Scientist: The target is a FLYWCH-type domain-containing protein from Macrosiphum euphorbiae, perhaps just one domain: MEVIKSNKGGNKICWRGYTYIMKHQGRKRLTWRCTKERSLKCRGTMYTDLQIGHPQIGKVHSHIADKHEVNAIKCIYKLKEAAKQTKTNPAEIYAENVKTLDAQSQA

The starting nanobody is: QVQLVESGGGLVQAGGSLRLSCAASGSIFSLLTMGWYRQAPGKQRDFLAVIQPDGSTNYADSVKGRFTISRDNAKNTAYLQMNSLKVEDTAVYYCAAENTVDPIDSYWGQGTQVTVSS

The predicted pose of the binder on its target:
Amino acid sequence: MEVIKSNKGGNKICWRGYTYIMKHQGRKRLTWRCTKERSLKCRGTMYTDLQIGHPQIGKVHSHIADKHEVNAIKCIYKLKEAAKQTKTNPAEIYAENVKTLDAQSQA
Amino acid sequence: QVQLVESGGGLVQAGGSLRLSCAASGSIFSLLTMGWYRQAPGKQRDFLAVIQPDGSTNYADSVKGRFTISRDNAKNTAYLQMNSLKVEDTAVYYCAAENTVDPIDSYWGQGTQVTVSS
Repeated sequence: MEVIKSNKGGNKICWRGYTYIMKHQGRKRLTWRCTKERSLKCRGTMYTDLQIGHPQIGKVHSHIADKHEVNAIKCIYKLKEAAKQTKTNPAEIYAENVKTLDAQSQA
Repeated sequence: QVQLVESGGGLVQAGGSLRLSCAASGSIFSLLTMGWYRQAPGKQRDFLAVIQPDGSTNYADSVKGRFTISRDNAKNTAYLQMNSLKVEDTAVYYCAAENTVDPIDSYWGQGTQVTVSS
């Protein structure tokens, strides 16, 4: 499970070939909904504790998981974050993030 | 390891019908979620329909009412019935599968071409 920032600044979870955004904060847990709820009418959910740990499967998704799409989303996020810091040239930023993505894909 | 083989694609006139089949092997078919996607040249791959092991379905708005996904667990096969075909339905159609017990991996077929002529 990996957490990134969405374009709107909120937390997005990348987990098992799906992406999630916050749906509800309960007293002891957070409920997260699939980012494709509106576009695909996906009913998929997951849960975490209040510290965004111990992920648990909620409702089944209404579309097939896509680990390559989710890995691309994470890679694009890391490239954007590295570019904001402007401390490394773009080629080095790309190479570092590609190495990280390859390791995750091989794991 | 799951292998998926699509069939039933081809050339059809607008307003016509086709039935696509997806034969699955290498896993317990009754545990698979089965889906259909398509990709037209220069476009992203689009979700069309999914059918769960319990038979529940979900459809993209663009095909709802025209396309029907079904499954036959005895034949290890999923189907996509496509009615009232339009020229904009022209694409490569992909079968996909995912194990609902272990959704870590999804499996994709090689695709079958569907061409709708006016």

How does it sit?

Colleague: Mainly along the target's loop from H61 to D66. Numbering each chain sequentially, binder T33, Y37, A96 and E98 surround target I64, while binder Y37, Q52, N58, E98 and S106 hydrogen-bond to the loop's backbone. At the edges, binder R45, D61 and D105 form salt bridges with target D66, K41 and K67, respectively. Every structure and binding effect here is computed, not measured.

Scientist: Take G35A/I104V. G35 in CDR1 grazes target I64, and the backbone of I104 in CDR3 hydrogen-bonds to target K67.

Colleague: That is computed to be strongly unfavorable. No reliable pose emerges, so contacts cannot explain why.

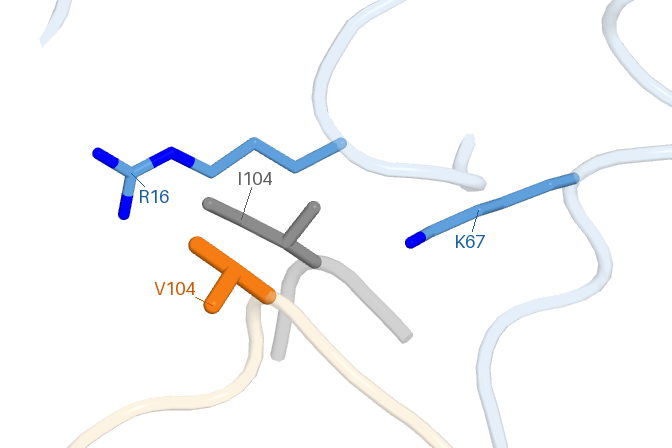
I104V near target R16 and K67, with the old side chain gray, the new one orange and target residues blue. Throughout, dashed lines are the polar contacts of just the one model drawn; the text counts only contacts that most of the models share.

Scientist: What about A97F/I104Y/S106Y, all in CDR3? A97 brushes target I64, I104 bonds to K67, and S106 to the A65 backbone.

Colleague: It is far less likely to bind, by the model, and its placement is uncertain. Three aromatic rings may crowd the loop.

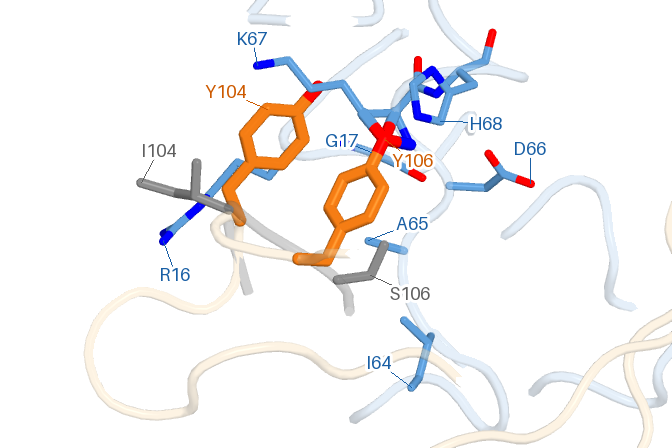
S106Y and I104Y near target R16 and I64 through H68.

Scientist: And A97V/P103F? A97 skims target I64, and P103 in CDR3 skims R16 and A65.

Colleague: The pair is predicted to be very damaging. With no trustworthy pose, the cause stays open.

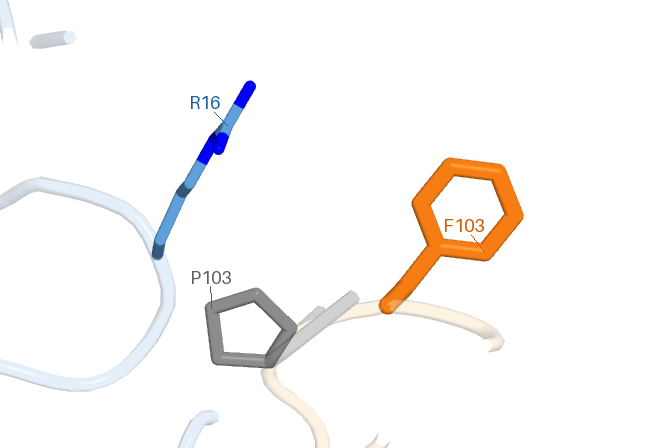
P103F, overlaid on the earlier pose, near target R16.

Scientist: Suppose those same lightly touching residues become A97W/P103R.

Colleague: The result is much inferior by the score, with no settled pose. Bulk at 97, or arginine near target R16, could be responsible.

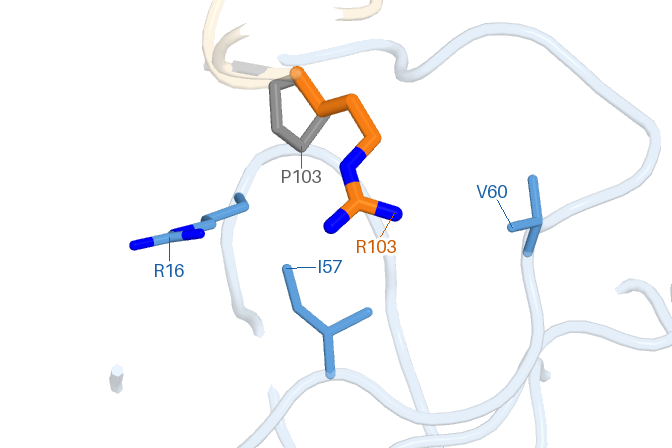
P103R near target R16, I57 and V60.

Scientist: Consider V50I/I104L/S106R. V50 in CDR2 rests on target S62, while I104 and S106 bond to K67 and A65.

Colleague: These are computed to be highly unfavorable together. The binder cannot be placed confidently, leaving the individual effects unknown.

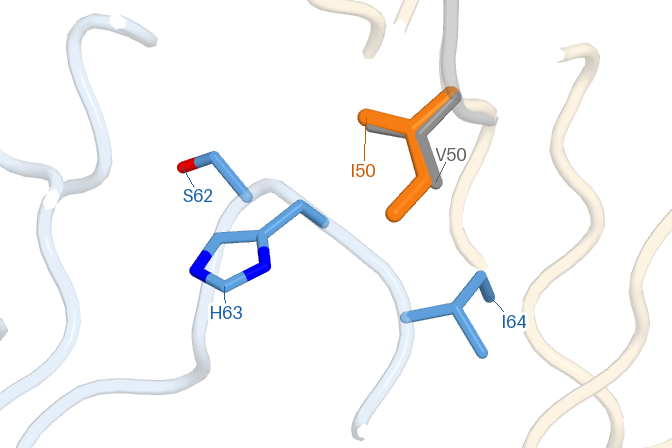
V50I, overlaid on the earlier pose, near target S62, H63 and I64.

Scientist: How about Q52G/A96L? Q52 in CDR2 bonds to the target's H61 backbone, and A96 in CDR3 lies against I64.

Colleague: Binding becomes much less likely, by the model, and the pose is unreliable. Leucine may take up room that target I64 needs.

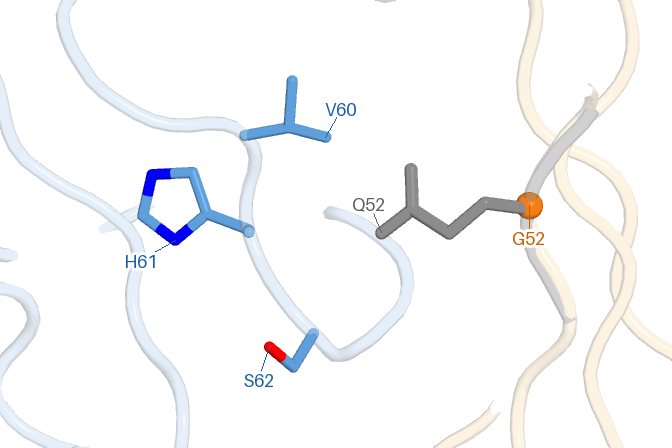
Q52G, overlaid on the earlier pose, near target V60, H61 and S62.

Scientist: In T33V/N58V, CDR1's T33 contacts target I64, and CDR2's N58 bonds to the backbone of L40 and S62.

Colleague: That trial is predicted to be severely damaging. No dependable pose results, though valine's side chain could not supply asparagine's hydrogen bonds.

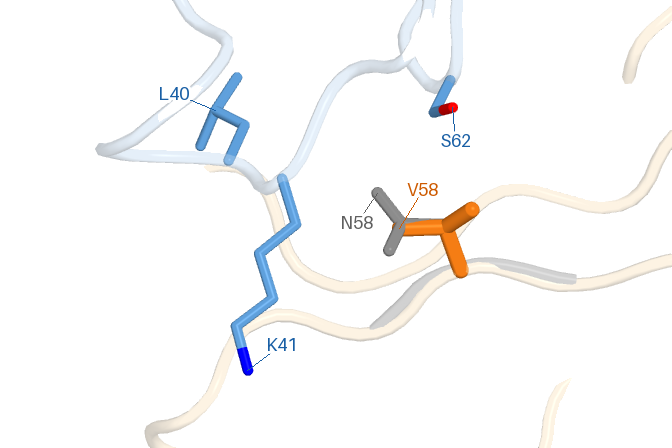
N58V, overlaid on the earlier pose, near target L40, K41 and S62.

Scientist: What of E98N/P103Q in CDR3? E98 touches target I64 and bonds to Y18 and the A65 backbone. P103 grazes R16 and A65.

Colleague: It is superior by the score and becomes the incumbent, the design to beat. N98 keeps those contacts, while Q103 brushes target R16, Y18, V60 and H61. Binder D102 gains a backbone bond to target R16, and S106 settles against A65. CDR3 may fit more closely, but neither substitution can be credited alone.

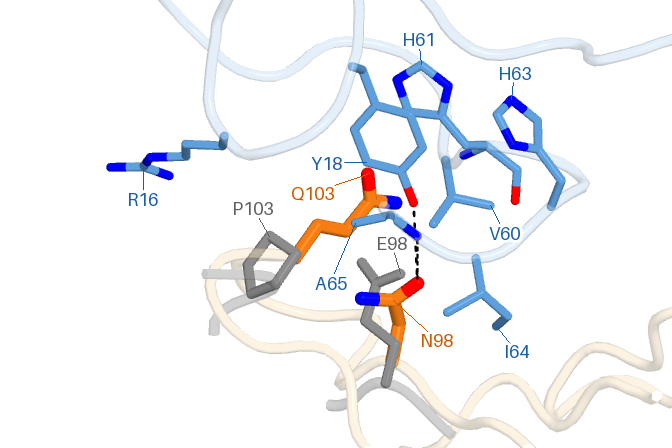
E98N and P103Q near target R16, Y18, H61, I64 and A65.

Scientist: From there, V50H/A97W/S106W? V50 lies against target S62 and I64, A97 skims I64, and S106 bonds to A65.

Colleague: The set is computed to be very unfavorable, with no credible pose. Large rings plausibly crowd the target loop.

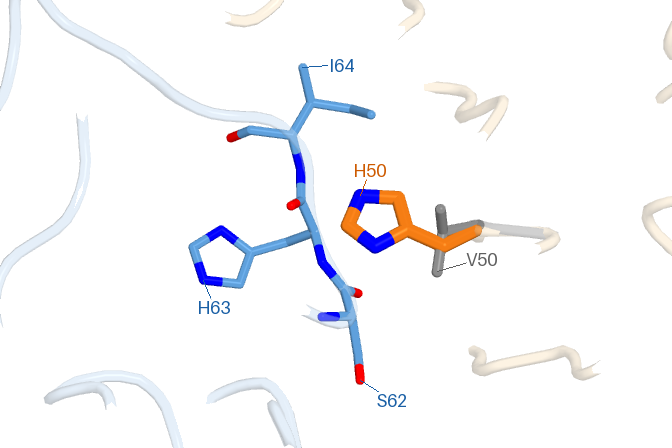
V50H, overlaid on the earlier pose, near target S62, H63 and I64.

Scientist: Take N58R/V101F/S106A. N58 bonds to target L40 and S62, CDR3's V101 brushes I57, and S106 bonds to A65.

Colleague: This is far inferior by the score. R58 bonds to the target backbone at L40 and K41 instead, F101 grazes V60, and A106 touches A65 without bonding. Despite gains elsewhere, binder Q52 loses its hydrogen bond and D61 its salt bridge, suggesting that arginine displaces its neighbors.

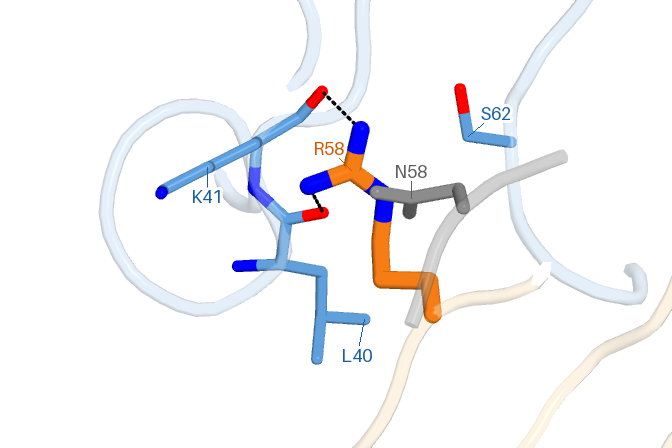
N58R near target L40, K41 and S62.

Scientist: And T33I/Q103L/S106D? T33 contacts target I64, Q103 skims R16, Y18, V60 and H61, and S106 bonds to A65.

Colleague: Together they are predicted to be heavily damaging. I33 still meets target I64, and L103 only grazes R16 and I57. D106 loses the hydrogen bond and sits beside target D66, where like charges probably repel.

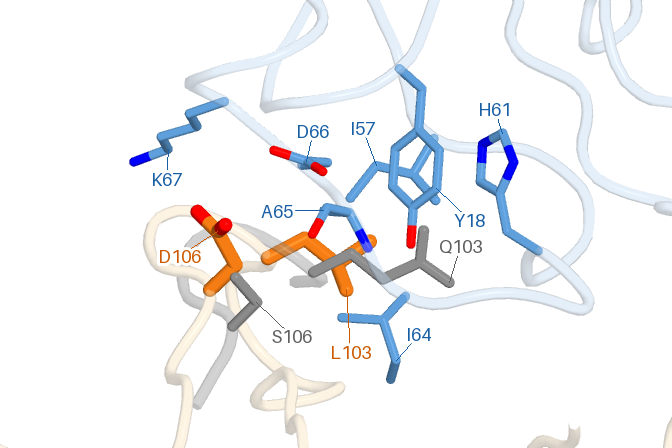
S106D and Q103L near target Y18, I57, A65 and D66.

Scientist: N58F/S106G replaces the side chains bonding to the target backbone at L40, S62 and A65. What happens?

Colleague: The design is much less likely to bind, by the model. F58 leans on target L40 and K41, G106 scarcely reaches I64 and A65, and binder D61 loses its salt bridge. Nonpolar contact seems a poor replacement for those hydrogen bonds.

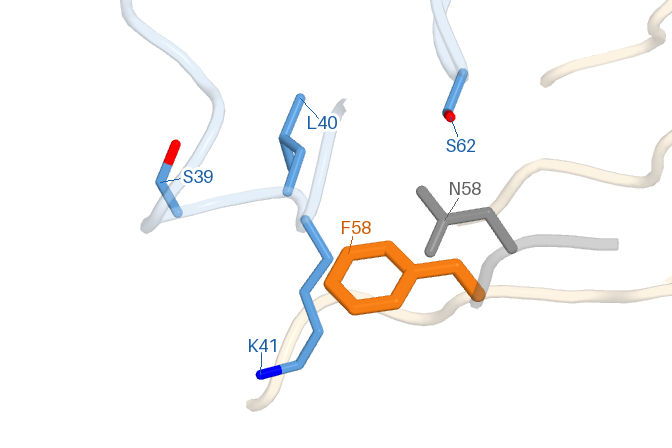
N58F near target L40, K41 and S62.

Scientist: Consider A96F/D102T in CDR3. A96 lies against target I64, and D102's backbone bonds to target R16.

Colleague: It is computed to be sharply unfavorable, and the pose is uncertain. As with leucine, position 96 may lack room, though neither substitution comes alone.

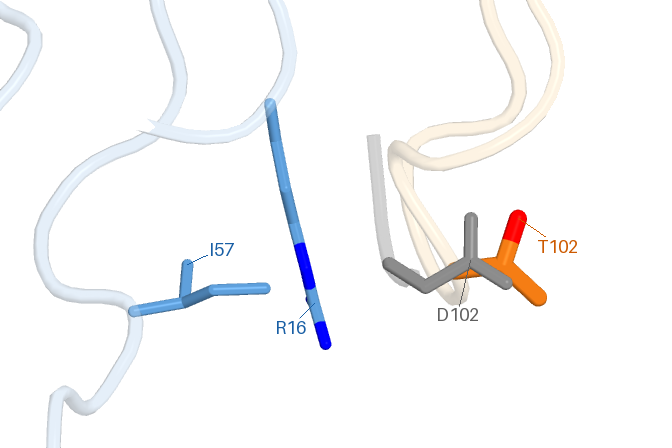
D102T, overlaid on the earlier pose, near target R16 and I57.

Scientist: How does N98M/T100D fare? N98 bonds to target Y18 and A65, while CDR3's T100 brushes V60.

Colleague: By the score, it is greatly inferior. D100 still grazes target V60, and M98 touches Y18 and I64 but makes no hydrogen bonds. That loss is a likely cause.

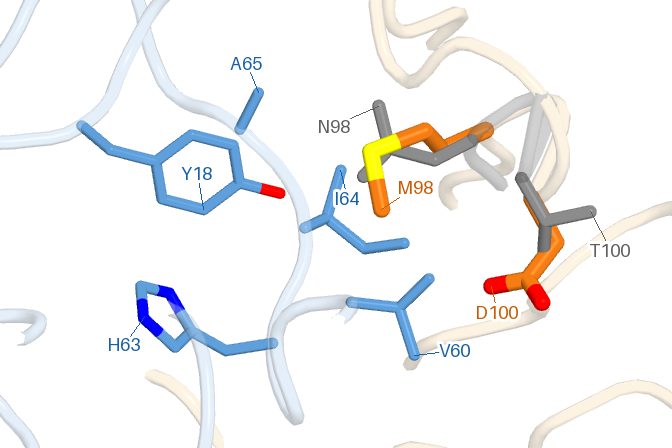
N98M and T100D near target Y18, V60, I64 and A65.

Scientist: What about Q52L/N98D? Q52 bonds to the target's H61 backbone, and N98 to Y18 and A65.

Colleague: This pair is predicted to be advantageous and becomes the incumbent. L52 trades its hydrogen bond for contact with target V60, while D98 keeps asparagine's contacts. Leucine against valine may bury useful nonpolar surface, but the two effects are not separated.

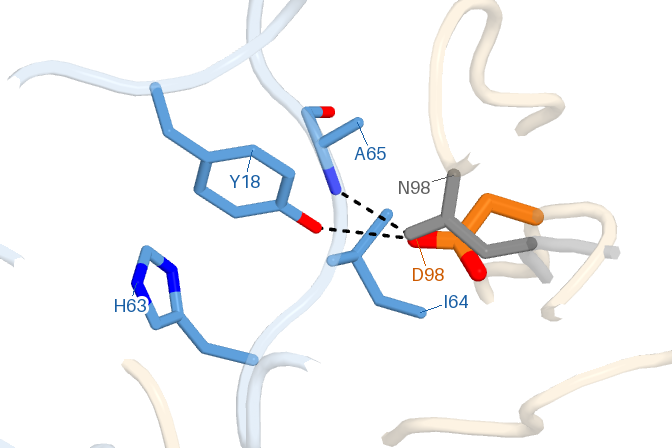
N98D near target Y18, H63, I64 and A65.

Scientist: Then N58W/T100H/S106R? N58 bonds to target L40 and S62, T100 now rests on V60, and S106 bonds to A65.

Colleague: Binding is far less likely, by the model, and the nanobody moves. W58 meets target A91 and E92, H100 meets A72, C75, I76 and Y94, and R106 pairs with the target's D102. Losing the backbone bonds may release the original site.

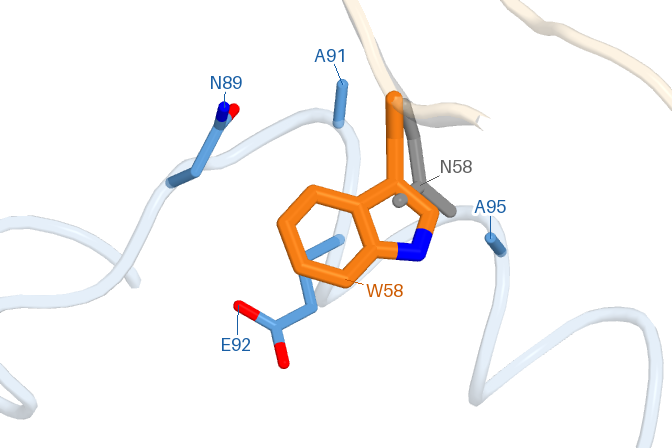
N58W, with the old binder overlaid on the new pose, near target A91 and E92.

Scientist: Take T33N/P53S/I104D. T33 contacts target I64, CDR2's P53 has no lasting partner, and I104 lies against target R16 and K67.

Colleague: That is computed to be favorable, and all three carry forward. N33 grazes target V60 and I64, and S53 remains without a partner. D104 keeps contact with R16 and forms a salt bridge with K67. An acid plausibly suits this basic patch, although the substitution is not isolated.

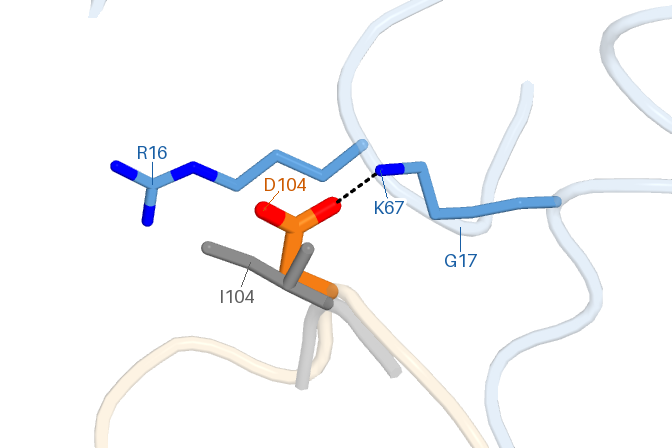
I104D near target R16, G17 and K67.

Scientist: And I28T/D98T/V101R? CDR1's I28 has no steady partner, D98 bonds to target Y18 and A65, and V101 skims I57.

Colleague: The combination is predicted to be badly damaging. T28 and R101 make no lasting contact, and T98 keeps only target I64. Binder Q103 loses the bond it has developed with target Y18, and L52 leaves V60. Threonine may be unable to sustain this polar network.

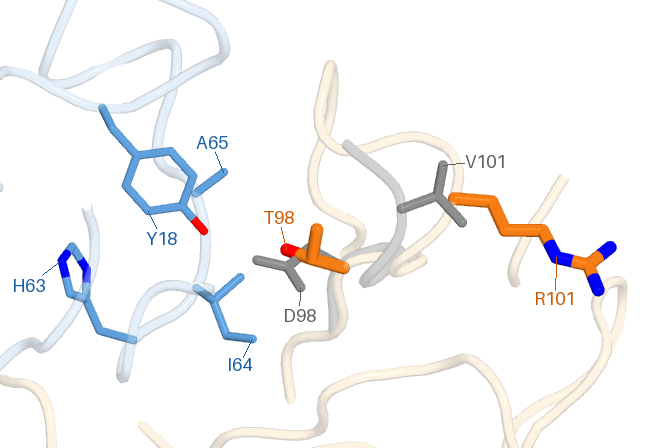
D98T and V101R, with target Y18, H63, I64 and A65.

Scientist: What of L52Q/D98E/Q103P? L52 rests on target V60, D98 bonds to Y18 and A65, and Q103 to Y18 and the H61 backbone.

Colleague: It is far inferior by the score, with no reliable pose. Restoring these starting residues undoes earlier changes, which suggests they matter as a group.

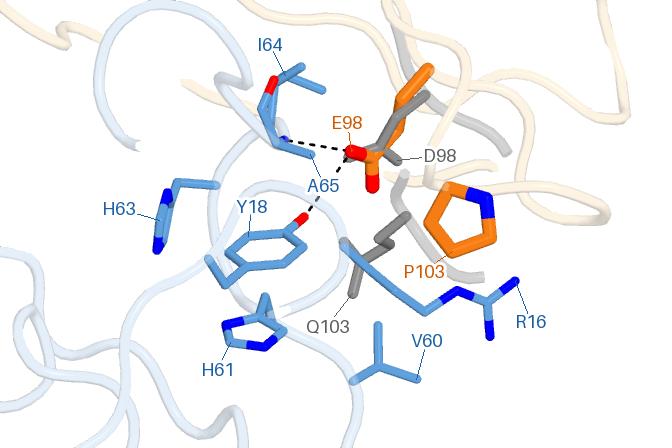
D98E and Q103P near target Y18, V60, H61, I64 and A65.

Scientist: Which design comes out best?

Colleague: The incumbent, carrying T33N/Q52L/P53S/E98D/P103Q/I104D. It is far more likely to bind than the start, by the model, and its predicted interface is confident: QVQLVESGGGLVQAGGSLRLSCAASGSIFSLLNMGWYRQAPGKQRDFLAVILSDGSTNYADSVKGRFTISRDNAKNTAYLQMNSLKVEDTAVYYCAADNTVDQDDSYWGQGTQVTVSS

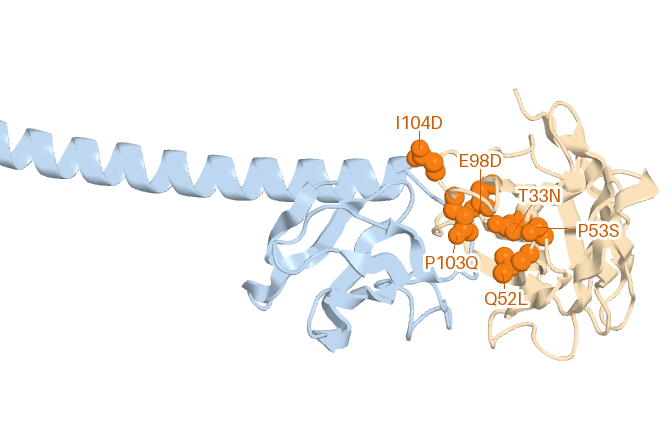
The final complex, with the target pale blue, the binder pale orange and changed side chains as orange spheres.

Scientist: So what does this target want from a binder?

Colleague: The predictions favor a close fit around target I64, supplied by binder Y37, V50 and a small A96, with F47 against target L40 and H63. Compact polar side chains meet the exposed backbone: binder N58 at target L40 and S62, S106 at A65, and D98 at A65 as well as the side chain of Y18. Binder Q103 links target Y18 and H61, while nonpolar L52 covers V60. Acids suit the basic edges, with binder D61 facing target K41, and D104 and D105 facing K67.

The predictions disfavor bulk at binder 96, 97 and 106, an acid beside target D66, and losing the hydrogen bonds at binder 58, 98 or 106. Because every trial combines substitutions, each preference is an inference.